Interviewer: How can one binder suit both the greasy leucines and prolines and the charged side chains on this Chlorella protein's helices? It is a thioredoxin domain-containing protein, and we start from a nanobody.

Target: MQAPQLVTPTPLADAAALADALQRDRLQVVELYADWAGPTQALPTFWRKVAMEHGGQLPLDLSTACYEKCHDAPALAGHSSTSQPKFLLFKGGKQVACVEGVDPPGLLAAVNKQLAAASGAAAAHRSSDSEEE

Starting nanobody: QVQLQESGGGLVQAGGSLRLSCAASGQTSSIWFMGWFRQAPGKEREFVALIFLSDGETYYADSVQGRFTISRDNAETTVYLQMNSLKPEDTAVYYCAAYLRGRGGGVLGEFYWGQGTQVTVSS

Folding the sequences together gives this model.
Amino acid sequence: MQAPQLVTPTPLADAAALADALQRDRLQVVELYADWAGPTQALPTFWRKVAMEHGGQLPLDLSTACYEKCHDAPALAGHSSTSQPKFLLFKGGKQVACVEGVDPPGLLAAVNKQLAAASGAAAAHRSSDSEEE
Amino acid sequence: QVQLQESGGGLVQAGGSLRLSCAASGQTSSIWFMGWFRQAPGKEREFVALIFLSDGETYYADSVQGRFTISRDNAETTVYLQMNSLKPEDTAVYYCAAYLRGRGGGVLGEFYWGQGTQVTVSS
């Protein structure tokens, strides 16, 4: 049996690395985790499945950031260290969504919303039942 | 389009167990994954568990990890939620959901929902 291809998030070591990542011209998904908890291990194969639905590549950049090492970054203003990870979505350097905890449907809804906005012609909002935040 | 029918809800004492079932019919070959959500009075609907029909991989909300188990039959048309070590905070209407692959338009897919089944956990 061949091992499945994993999507490996880019670890961001400090506030400067986070700032650099947020300058990229792609949807940025940053897992914010507490130092004692570490990044979640529950979602790596979920992101692979999302990539498979998009021709084998994620339509976004995936990163992790330790709150305690990055907390002075302006992008993290108003956030705090918690026992559950947060997934912060950034577009154009601005936070556009926050999904708390292990919530693959919430992540799909947030990503779909940003993909629809980027395409313009297919920006029709999906059913309200798909929005859990 | 698919139709979802839940069963198995009811009243149980704290520490007890229940097993929910959800049977899917219709265009079930289009289903990417199925899952369970719940909504307690005065709260927003929240994710509980899901299972991918292609490979059986599962995901759980942190609040139910280790207590709840989602599974499917080999025909991949019925999913189950085994709920153990139930607590009063698990009291909610539980909804089965199916996520169907998108057919175009730049999005990954969309949800279809059952009507819900009440689970009540007394102290």

Designer: At the outset, binder Phe37, Phe47 and Phe111 cover target Pro105, while binder Asp55 and Arg101 pair with target Lys49 and Glu53, respectively. Numbering is sequential along each chain, with no antibody scheme. Every structure and outcome here is computed, not measured.

Interviewer: How does the first round, E57M/L108M, affect binding?

Designer: Positively, the prediction says, so it becomes the baseline. In CDR2, Met57 still rests against target Lys49 but gives up glutamate's salt bridge to it and hydrogen bond to Thr45. In CDR3, Met108 leaves target His54 and Asn112 for Leu115 and Ala116. Binder Phe52 also reaches target Phe46, so added nonpolar packing may outweigh the polar losses.

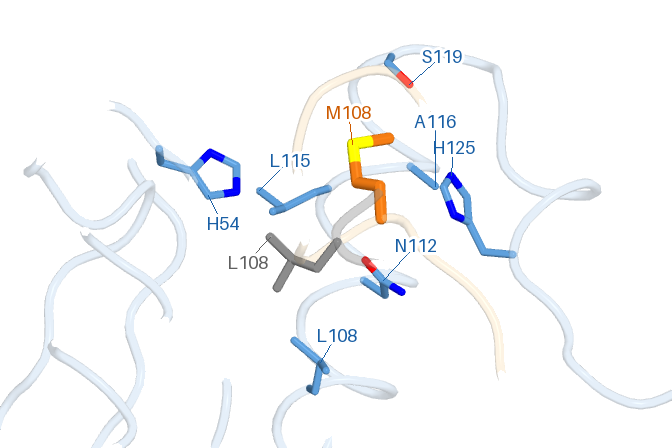
L108M near target His54, Asn112, Leu115 and Ala116, with the old side chain gray, the new orange and the target blue. Only one of the repeated predictions is pictured each time, with dashes for its possible hydrogen bonds; the description keeps to bonds found in a majority of the models.

Interviewer: Does it bind better with D55I/Y99R?

Designer: No, far worse in the prediction, with no reliable pose. Isoleucine cannot keep Asp55's salt bridge to target Lys49. Arginine puts a charge where CDR3's Tyr99 lies against target Leu108 and hydrogen-bonds to Asn112. Either could be responsible.

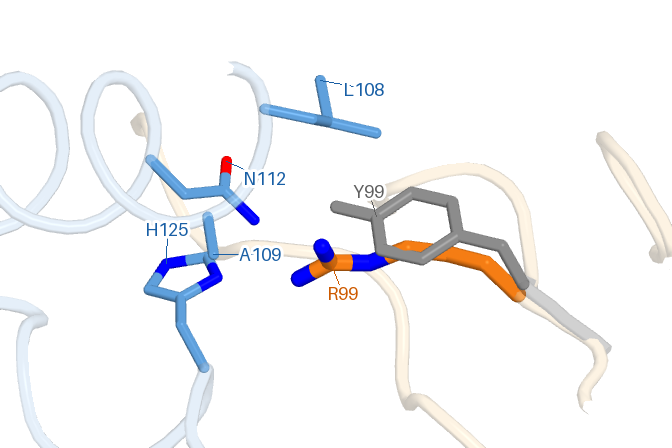
Y99R overlaid on the baseline pose, near target Leu108 and Asn112.

Interviewer: Summarise the consequence of F52Y/G109L.

Designer: Greatly reduced predicted binding, and an uncertain placement. Binder Phe52 sits against target Phe46 and Lys49, where a hydroxyl may fit poorly. Binder Gly109 only grazes target Asn112, but leucine could crowd or stiffen CDR3.

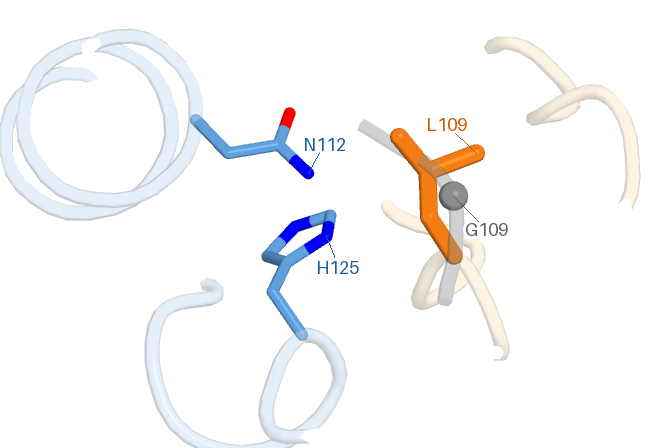
G109L overlaid on the baseline pose, near target Asn112 and His125.

Interviewer: Which binds more strongly, F33Y/G104D or the baseline?

Designer: The baseline, by a wide predicted margin; the variant has no trustworthy pose. Tyrosine adds a polar group where CDR1's Phe33 meets target Leu108. Aspartate adds charge and restricts the backbone at binder Gly104, which brushes target His54.

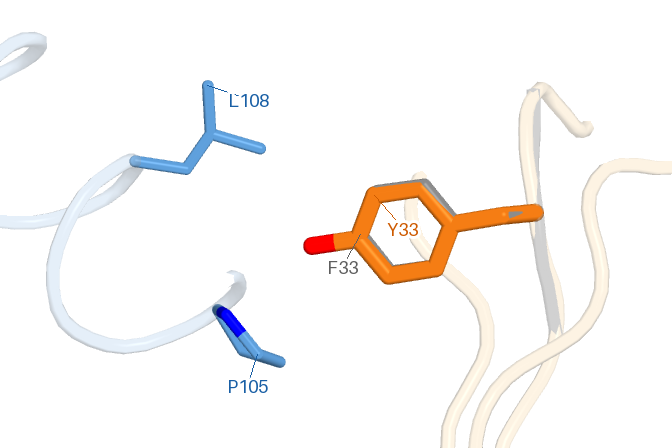
F33Y overlaid on the baseline pose, near target Pro105 and Leu108.

Interviewer: What is the net effect of M57E/E110D?

Designer: A predicted loss. Binder Glu57 recovers its bonds to target Thr45 and Lys49, but Asp110 loses glutamate's faint touch on target Ala124 and Ser127. Binder Val107 also stops packing against target His54 and Leu108. Restoring a salt bridge is apparently not enough.

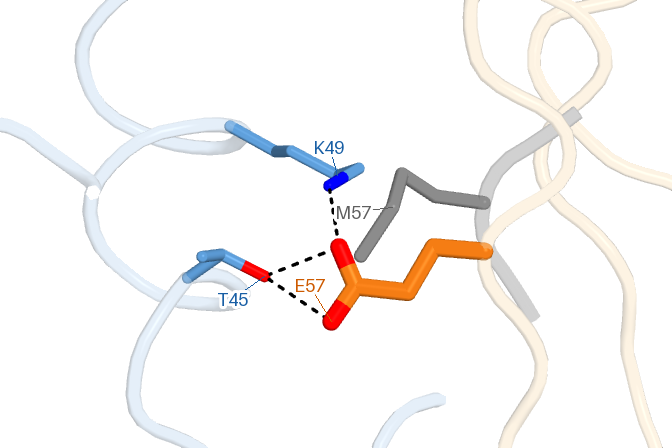
M57E beside target Thr45 and Lys49.

Interviewer: How does Y59I/V107P bind compared with the baseline?

Designer: More weakly, as modelled. Binder Ile59 touches target Phe46 and Pro104 but cannot make tyrosine's hydrogen bonds to Thr45 and the nearby backbone. Binder Pro107 keeps the backbone bond to target Asn112, while trading valine's packing on Val50 and Leu108 for Glu53. The missing hydroxyl is one plausible cost.

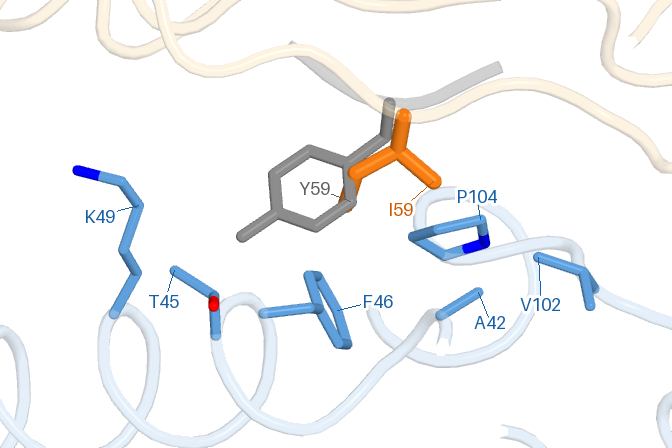
Y59I among target Thr45, Phe46 and Pro104.

Interviewer: What impact does Y99N/R101F have?

Designer: Strongly negative, the prediction says, with no dependable pose. Asparagine lacks the ring that binder Tyr99 lays on target Leu108, and phenylalanine cannot replace Arg101's salt bridge to target Glu53.

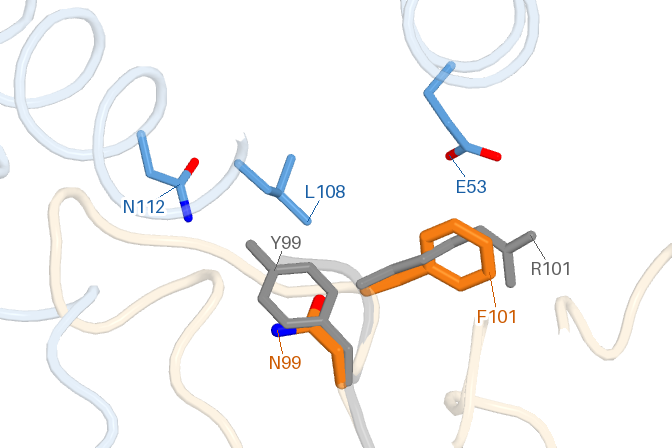
Y99N/R101F overlaid on the baseline pose, near target Glu53, Leu108 and Asn112.

Interviewer: Is binding better with M57D/V107G?

Designer: Yes, it is predicted to be better, and this becomes the baseline. Binder Asp57 adds a salt bridge to target Lys49. Binder Gly107 sheds valine's packing but keeps the backbone bond to target Asn112, and neighbouring Gly106 gains a backbone-to-backbone bond with target Glu53. Glycine may let the loop settle against the helix, though neither mutation is tested alone.

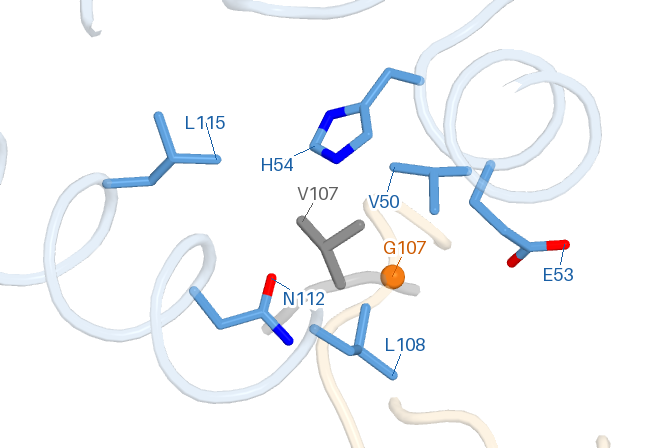
V107G near target Val50, Glu53, His54 and Asn112.

Interviewer: And the consequence of G106S/M108R?

Designer: Reduced binding is expected. Binder Ser106 keeps the backbone bond to target His54 but loses the one to Glu53. Binder Arg108 only skims target Asn112 and Ala116, whereas methionine rests on Asn112. The loop seems less well seated.

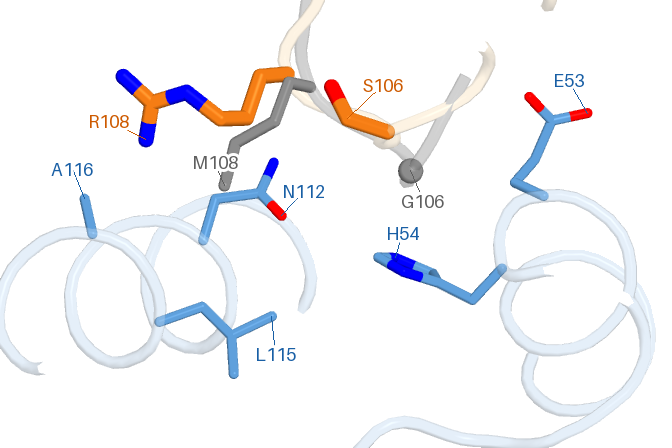
G106S/M108R near target Glu53, His54, Asn112 and Ala116.

Interviewer: Rank G105E/G106I against the baseline.

Designer: The baseline appears far stronger in the prediction. Binder Glu105 gains a backbone bond to target His54, and Ile106 reaches target Val50, Leu58, Pro59 and Leu115. But the backbone bond to target Glu53 goes, binder Trp32 leaves target Leu108, and binder Phe47 leaves target Val102. Local bulk may disturb the wider fit.

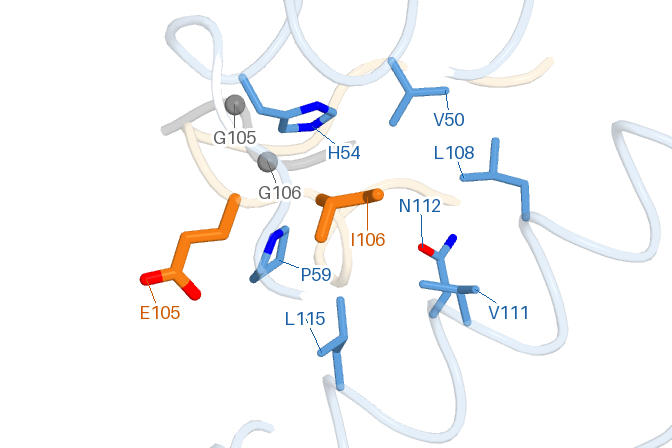
G105E/G106I near target Val50, His54 and Leu115, with the old binder overlaid on the new pose.

Interviewer: What is the net result of R101A/G107Y?

Designer: A large predicted loss. Binder Ala101 touches target Glu53 but cannot pair with its charge as arginine does. At binder position 107, the backbone bond moves from target Asn112 to His54, suggesting that tyrosine displaces the loop.

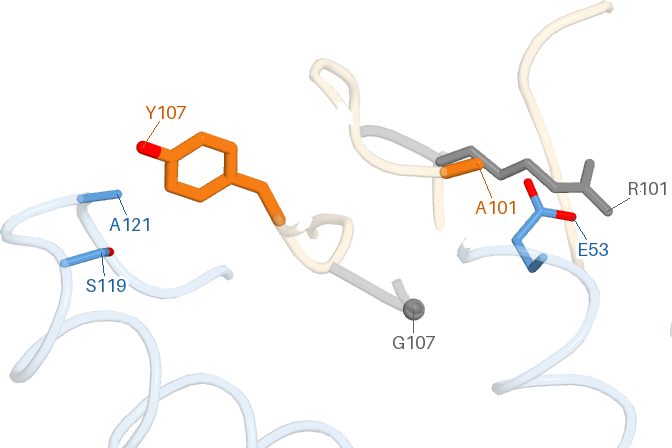
R101A/G107Y near target Glu53, Ser119 and Ala121, with the old binder overlaid on the new pose.

Interviewer: Describe how F33L/F52Y binds relative to the baseline.

Designer: Far more weakly, by prediction, and its pose is unresolved. Leucine removes binder Phe33's ring from target Leu108, while tyrosine again brings a hydroxyl toward target Phe46 and Lys49. Both F52Y variants fare badly, but each carries another mutation.

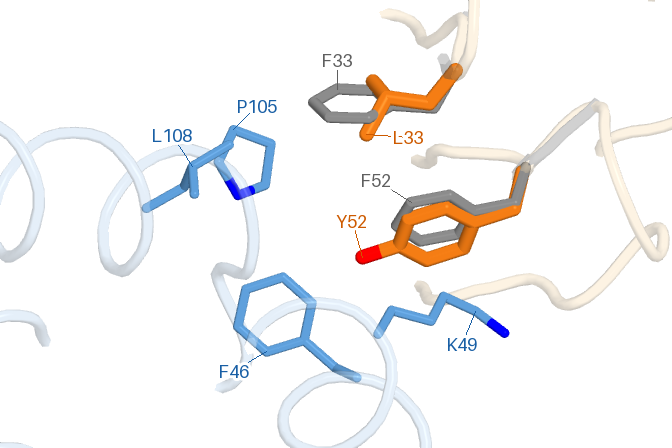
F33L/F52Y overlaid on the baseline pose, near target Phe46, Lys49, Pro105 and Leu108.

Interviewer: What about the impact of W32L/Y59M?

Designer: Very negative, most likely, and the modelled pose shifts. CDR1's Trp32 spans target Lys49, Glu53 and Leu108, whereas leucine reaches Val50 and Glu53. Binder Met59 stays on target Phe46 and Pro104 without tyrosine's hydrogen bonds. The two aromatics may help hold the binder in register.

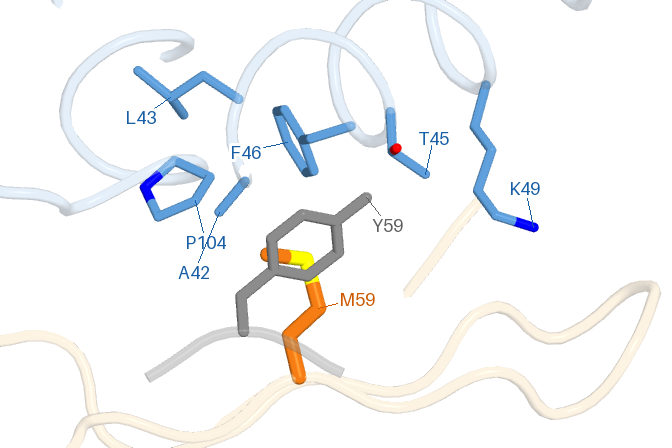
Y59M among target Thr45, Phe46, Lys49 and Pro104.

Interviewer: Does L50V/G106A improve binding?

Designer: Yes, in the prediction, making it the baseline. CDR2's smaller Val50 releases target Pro104 but stays on Pro105, which binder Phe33 now reaches too. Binder Ala106 swaps backbone bonds to target Glu53 and His54 for packing on Glu53, and binder Tyr59 gains a hydrogen bond to target Lys49. With both gains and losses, the contacts give no clear explanation.

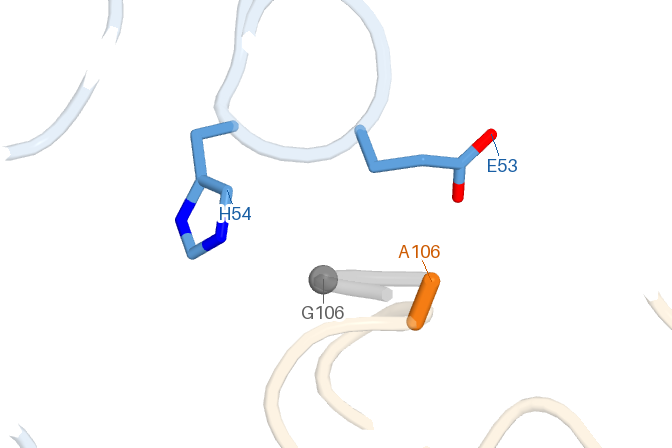
G106A beside target Glu53 and His54.

Interviewer: Summarise what D55T/Y99F does.

Designer: Predicted binding falls sharply, leaving no credible pose. Threonine removes binder Asp55's charge opposite target Lys49. Phenylalanine keeps Tyr99's ring but lacks the hydroxyl for target Asn112. Both polar links go at once, so their roles cannot be separated.

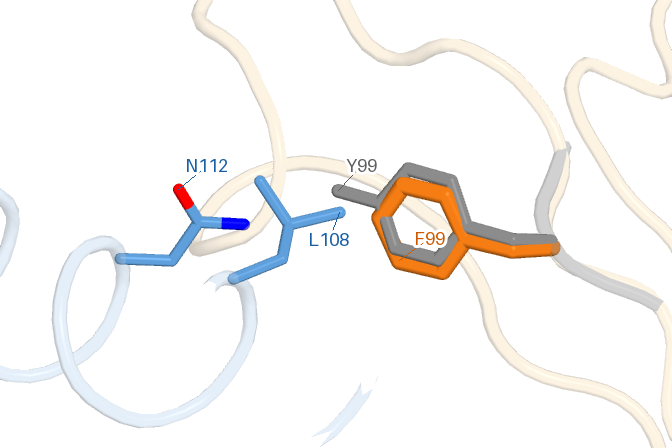
Y99F overlaid on the baseline pose, near target Leu108 and Asn112.

Interviewer: Which design is best overall?

Designer: The one carrying L50V/E57D/G106A/V107G/L108M. It is predicted to bind far better than the start, with a confidently modelled interface.

Final nanobody: QVQLQESGGGLVQAGGSLRLSCAASGQTSSIWFMGWFRQAPGKEREFVAVIFLSDGDTYYADSVQGRFTISRDNAETTVYLQMNSLKPEDTAVYYCAAYLRGRGGAGMGEFYWGQGTQVTVSS

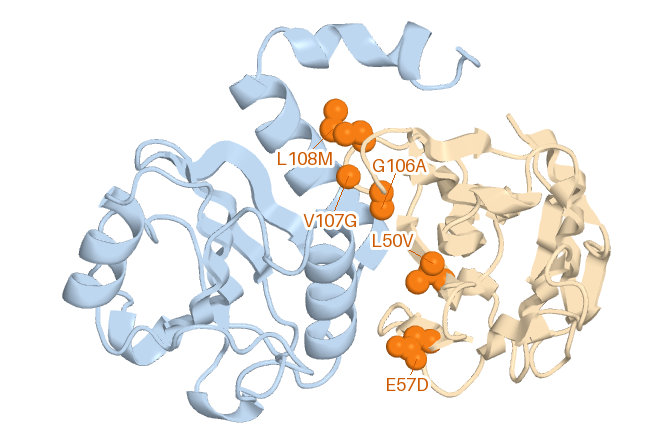
The final complex, with the target pale blue, the binder pale orange and side chains that differ from the start as orange spheres.

Interviewer: So what does this target want from a binder?

Designer: The predictions favor nonpolar cover for target Phe46, Pro104, Pro105 and Leu108, supplied by binder Trp32, Phe33, Phe37, Phe47, Val50, Phe52 and Phe111. They favor complementary charges beside it: binder Asp55 and Asp57 for target Lys49, and binder Arg101 for target Glu53. Binder Tyr59 and Tyr99 combine packing with hydrogen bonds, to target Thr45 and Asn112 respectively. CDR3 does best with alanine at 106, glycine at 107 and methionine at 108.

They disfavor bulky additions along binder positions 104 to 107 and at 109, shrinking the interface aromatics, adding hydroxyls at 33 or 52, and removing the charges at 55 or 101. Because the mutations come in pairs, each single-position preference remains an inference.